The target was a DUF2141 domain-containing protein from Sphingomonadales.

Target sequence: MSKFVSGLLAAALLTAGSTAEAMGRVIPNDLSNCRSGPSTLVQIDGIKTSSGKIRVQSYRGTSADWLEKGRWLARIEVPARAGSMTVCVPLPEAGVYGIAVRHDVNGNGKTDISKDGGGMSNNPGINIFNLGKPSYKKTAFSVGDAPRTISITMKYM

Starting binder sequence: QDEFDAEEFISLMRKLKNSDDPEEQEDLMEEIQEIIKEAKRREEASGDPGSFESALEDYFSNNKEVKELIKFVAYLLMQRNLNQ

This is the structural model for those sequences.
Amino acid sequence: MSKFVSGLLAAALLTAGSTAEAMGRVIPNDLSNCRSGPSTLVQIDGIKTSSGKIRVQSYRGTSADWLEKGRWLARIEVPARAGSMTVCVPLPEAGVYGIAVRHDVNGNGKTDISKDGGGMSNNPGINIFNLGKPSYKKTAFSVGDAPRTISITMKYM
Amino acid sequence: QDEFDAEEFISLMRKLKNSDDPEEQEDLMEEIQEIIKEAKRREEASGDPGSFESALEDYFSNNKEVKELIKFVAYLLMQRNLNQ
Repeated sequence: MSKFVSGLLAAALLTAGSTAEAMGRVIPNDLSNCRSGPSTLVQIDGIKTSSGKIRVQSYRGTSADWLEKGRWLARIEVPARAGSMTVCVPLPEAGVYGIAVRHDVNGNGKTDISKDGGGMSNNPGINIFNLGKPSYKKTAFSVGDAPRTISITMKYM
Repeated sequence: QDEFDAEEFISLMRKLKNSDDPEEQEDLMEEIQEIIKEAKRREEASGDPGSFESALEDYFSNNKEVKELIKFVAYLLMQRNLNQ
């Protein structure tokens, strides 16, 4: 067995400590991951059309993280289905979180205000006075050591 | 000059809605956001909460176009926030 431990320690220090902007994880929608433990089963209602994709993102429920670039914890993308859909969001531990949902109707990853939809945990009001970004206090909800179900209603122009 | 100019704000929203140029759209959105942020900072500094909302309500209570512009900009900003 060679003594590669010294090289590993240097690499581990570089990989563990040097990346300042952690990205969240892209995961599939697997409802079995919401049968136990910290998780959120997101019931999404009012989906206008079956075109494109639904994206669900989880955030820690803090001002530092809520809807901040690069701060989402998990991203789940599924083909859209008009009406209602259910998405499982596993969570790293019991805590306070926020959920954001986007409907990218043409599936191109770009915003189309005339067609695209959005929704957030607790279904807060959207207005220009909050710059289209409700405070984390409005969207935050608690999750314990067991799954929690929430409902999000999609909003379109 | 130091006060919120509702007519300028409405004009910028109208330009944004009618723009077909992605660079112009981005510039207008940034300008609109800065106007909103400045108006909110002035409310906080003066201790006059809701003055920004009140200034706009005088213009949109009787004007369907202005109500629609405000909704359009609010939803556009929402979509930008959601597309991270």

All structures were computer models, and every effect on binding was predicted from their interfaces rather than measured.

The first design carried Leu56Lys in helix 3 of the binder, where the leucine lay against the target's Phe129. It ranked level with the starting baseline and was not kept. The lysine only grazed Phe129, and binder Glu53 lost contact with the same ring, suggesting that this nonpolar contact contributed little.

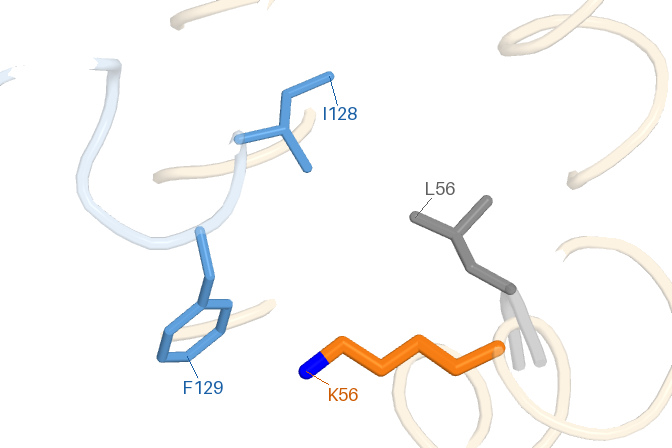
Leu56Lys near Ile128 and Phe129, with the old side chain in gray, the new one in orange and target residues in blue. These views use one predicted model apiece and draw its polar contacts as dashes; a bond that most other predictions lack is treated as absent in the text.

Asn81Trp replaced a helix 4 residue that hydrogen-bonded to the target backbone at Leu131 and Gly132 and touched Lys133. The calculation had no preference, so asparagine stayed. Tryptophan kept the Leu131 bond and the Lys133 contact and reached Leu67, but lost the Gly132 bond. Added surface may have offset the missing polar interaction.

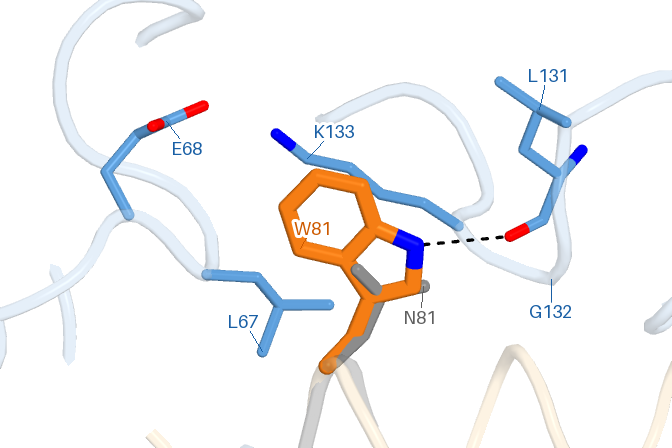
Asn81Trp with target Leu67, Leu131, Gly132 and Lys133.

Tyr75His, also in helix 4, changed a ring that rested on the target's Lys155, Tyr156 and Met157. This design ranked better and became the baseline. Histidine still met Tyr156 and Met157, and now hydrogen-bonded to the backbone of Ser114 and Asp116. Binder Phe72 and Leu76 also gained contact with Ser114, and Asn83 bonded to target Arg102. The compact ring, with two nitrogens available for hydrogen bonding, probably suited this stretch of exposed backbone.

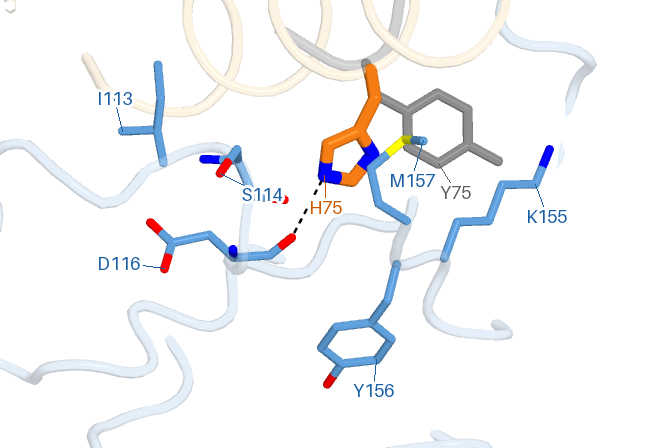
Tyr75His among target Ser114, Asp116, Lys155, Tyr156 and Met157.

Gln84Asn shortened the binder's C-terminal residue, which hydrogen-bonded to the target backbone at Leu67 and Lys69 and, through its own backbone, to Arg75. The ranking did not move, and the edit was dropped. Asparagine retained the Leu67 bond and still touched Lys69, while its backbone bonded to Trp72 instead. The chain end seemed able to settle in several comparable ways.

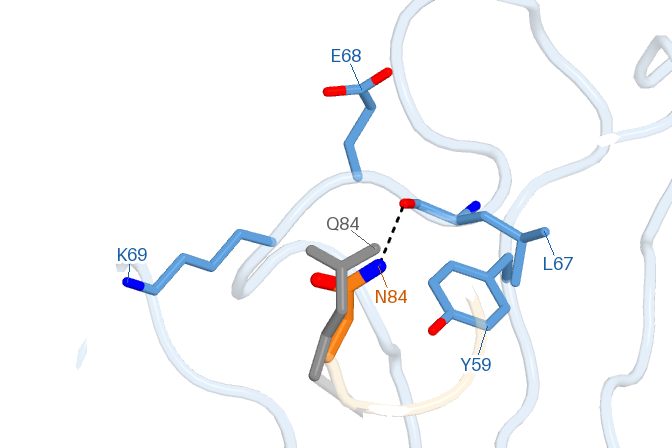
Gln84Asn beside target Leu67, Glu68 and Lys69.

Asn83Met removed the amide at the end of helix 4 that touched and hydrogen-bonded to target Arg102. It was neither favored nor disfavored, leaving the baseline as it was. Methionine lay along Arg102 and reached Ile113. Either the hydrogen bond was worth little or the nonpolar contact made up for it.

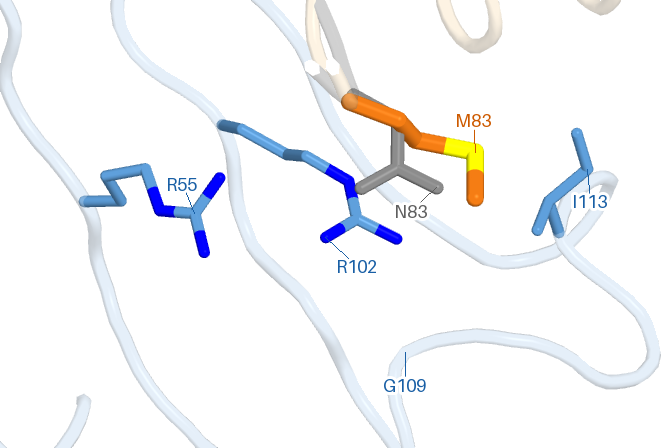
Asn83Met near target Arg102 and Ile113.

Gln79Tyr altered a helix 4 residue that contacted the target's Ile113 and Asp116 and hydrogen-bonded to the backbone of Asp116 and Gly117. The calculation disfavored it, and glutamine was retained. Tyrosine touched Thr111, Asp116 and Gly117 without making either bond. Binder His75 and Lys40 also lost their bonds to the target backbone at Ser114 and Phe129, respectively. The bulky, rigid ring may have shifted how the binder sat.

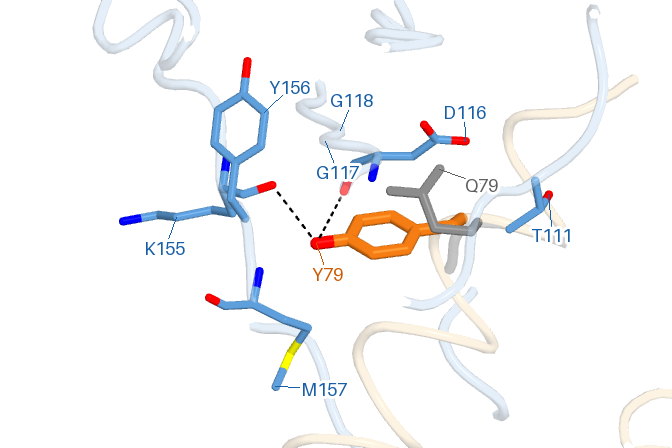
Gln79Tyr with target Thr111, Asp116 and Gly117.

In helix 2, Pro22Glu replaced a proline that touched target Thr111. The design ranked no differently and was set aside. Glutamate found no lasting partner on the target, so the proline's contact was probably incidental.

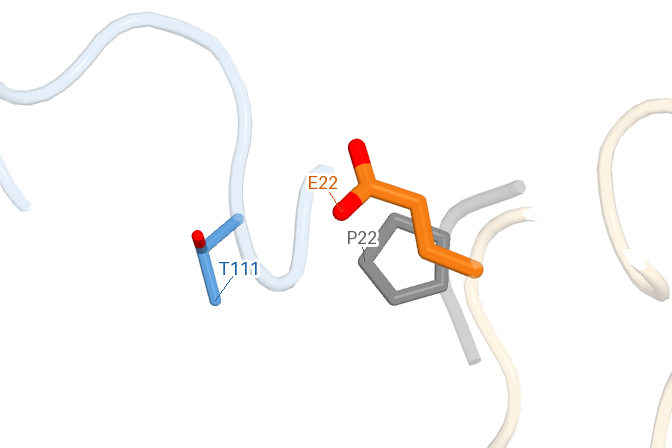
Pro22Glu beside target Thr111.

Ile70Val trimmed one carbon from a helix 4 side chain that leaned on target Ile128. The result was a tie with the baseline, which kept its isoleucine. Valine still reached Ile128, and either branched hydrophobic residue appeared sufficient there.

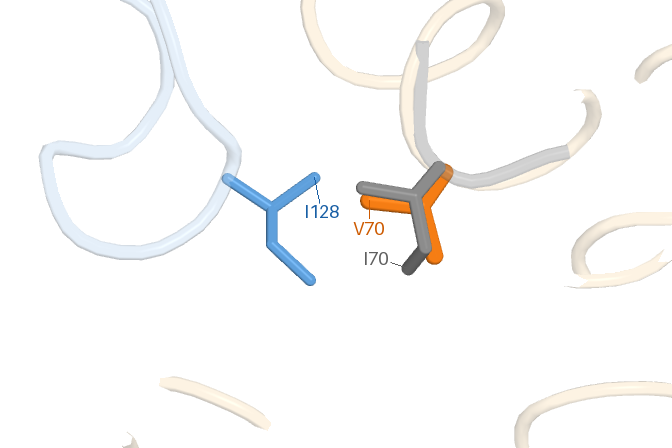
Ile70Val next to target Ile128.

Gln79Met returned to the glutamine that bonded to the target backbone at Asp116 and Gly117. The calculation was indifferent, and the edit was not adopted. Methionine contacted Arg102, Asp116 and Gly117 with no hydrogen bonds, and binder His75 again let go of Ser114. Those bonds could therefore be lost without a net penalty, which suggested that tyrosine's shape had been the problem. Glutamine and methionine are both unbranched along most of their length and flexible.

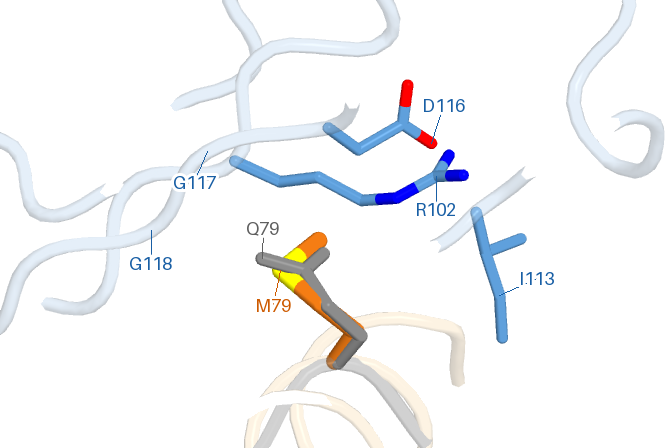
Gln79Met with target Arg102, Ile113, Asp116 and Gly117.

Phe72Tyr added a hydroxyl to a helix 4 ring that touched the target's Ser114 and Met157. It ranked alongside the baseline and was not carried forward. Tyrosine kept only the Ser114 contact and made no hydrogen bond to the target, so the hydroxyl apparently had little to offer.

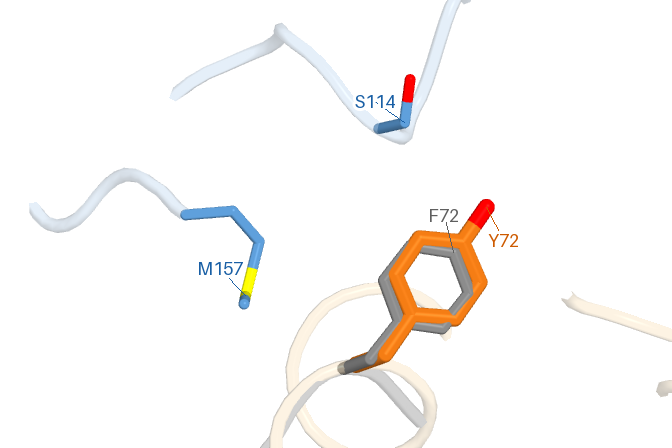
Phe72Tyr near target Ser114 and Met157.

Leu82Ala cut back a helix 4 side chain that nestled against the target's Arg102, Gly118 and Met120. This design ranked far worse and was discarded. Alanine only brushed Gln57, Val101 and Arg102, while binder Phe72 and His75 lost their contacts with Ser114. Leucine probably filled a hollow on the target's strands, where glycine's lack of a side chain leaves room, and a methyl group could not occupy that space.

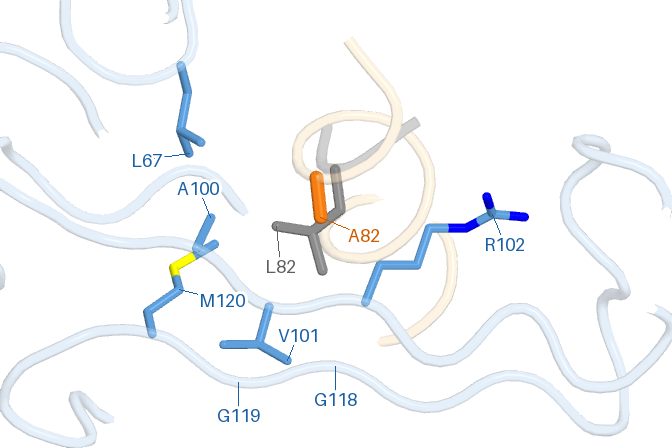
Leu82Ala against target Val101, Arg102, Gly118 and Met120.

Asn83Gln lengthened the amide that hydrogen-bonded to target Arg102. The ranking was essentially unchanged, and asparagine remained. Glutamine lost the bond and made only glancing contact with Arg55, Arg102, Gly109 and Lys110. Together with the methionine result, this suggested that little depended on the side chain at 83.

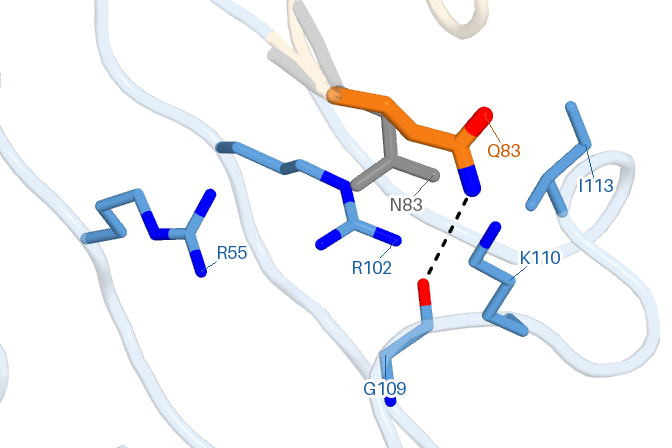
Asn83Gln among target Arg55, Arg102, Gly109 and Lys110.

Ala74Gly removed a helix 4 methyl group that sat against the target's Asn127 and Ile128. The calculation favored this design, and it became the new baseline. Glycine made only faint contact with Asn127, Ile128 and Gly132, so the contacts did not explain the gain. Glycine usually destabilizes a helix, but here it may have relieved crowding against the target loop.

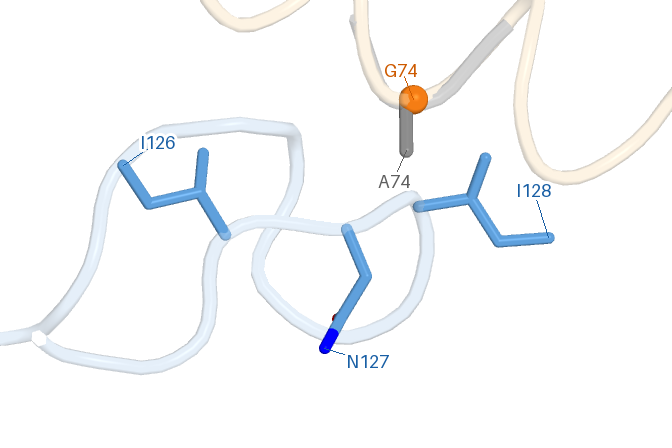
Ala74Gly beside target Ile126, Asn127 and Ile128.

Val73Ala shrank the adjacent binder residue, which also rested on target Ile128. It ranked worse, so valine stayed. Alanine scarcely reached Ile128, and new contacts from binder Ile36 to Ile128 and from Phe72 to Met157 did not compensate. Valine's two methyl groups were probably needed to cover the hydrophobic target side chain.

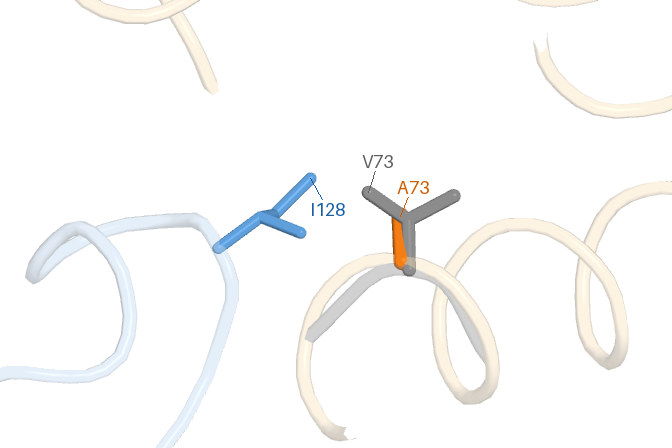
Val73Ala next to target Ile128.

His75Ile replaced the ring that hydrogen-bonded to the target backbone at Ser114 and Asp116 and touched Tyr156 and Met157. The edit was disfavored and not kept. Isoleucine preserved the Tyr156 and Met157 contacts but could make neither bond, and binder Gln79 lost its bond to Gly117 and its contact with Ile113. Like tyrosine, it reached the target's C-terminal residues without engaging the nearby backbone, supporting the inference that histidine's advantage came from doing both.

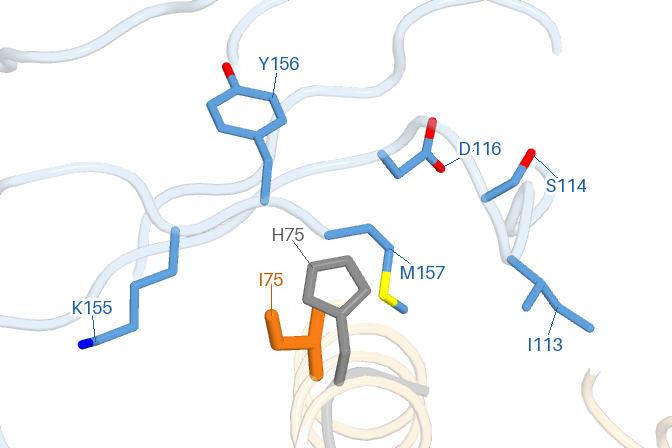
His75Ile with target Ser114, Asp116, Tyr156 and Met157.

Leu77Ala shortened a helix 4 side chain that bridged the target's Ile128 and Leu131. The design ranked worse than the baseline and was dropped. Alanine made only marginal contact with Ile128, Leu131 and Gly132. The surrounding binder residues rearranged, with Phe9 and Ile70 leaving Ile128 while Ile32 and Ile36 met it. Leucine likely held together the hydrophobic cluster around this loop.

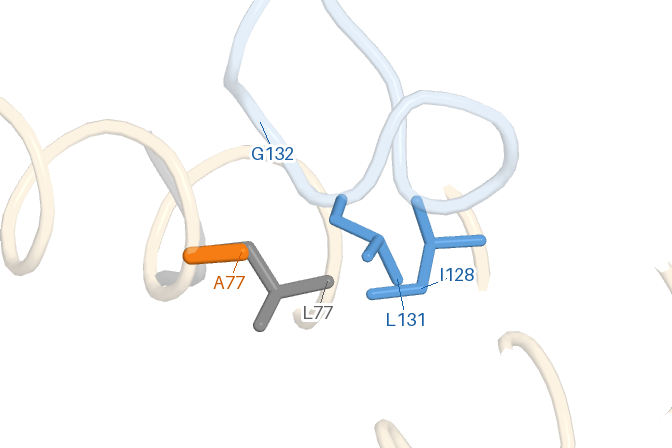
Leu77Ala near target Ile128, Leu131 and Gly132.

The best design overall was Tyr75His/Ala74Gly, which ranked better than the starting binder and had a confidently predicted interface.

Final binder sequence: QDEFDAEEFISLMRKLKNSDDPEEQEDLMEEIQEIIKEAKRREEASGDPGSFESALEDYFSNNKEVKELIKFVGHLLMQRNLNQ

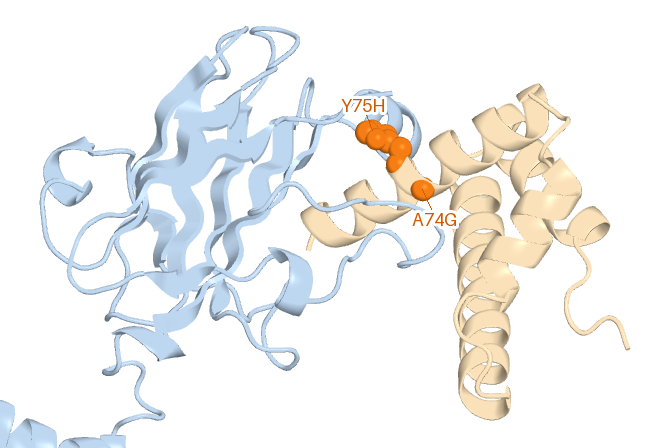
The final complex, with the target in pale blue, the binder in pale orange and the edited positions, Gly74 and His75, as orange spheres.

The predictions favored a binder whose helix 4 carried most of the interface. The strongest preference was for leucine over alanine at binder position 82, against target Arg102 and Gly118. The target loop bearing Ile128 and Leu131 also called for substantial hydrophobic side chains, supplied by binder Val73 and Leu77, with glycine preferred over alanine at 74 between them. At binder position 75, the calculation favored histidine, which could hydrogen-bond to the target backbone at Ser114 and Asp116 while touching Tyr156 and Met157. Position 79 accepted a slim, flexible side chain, either glutamine or methionine.

Binder positions 22, 56, 70, 72, 81, 83 and 84 tolerated the substitutions tried but gained nothing from them. The choices predicted to weaken binding, and so to avoid, were tyrosine or isoleucine in place of His75, tyrosine at 79, and alanine at 73, 77 and, above all, 82.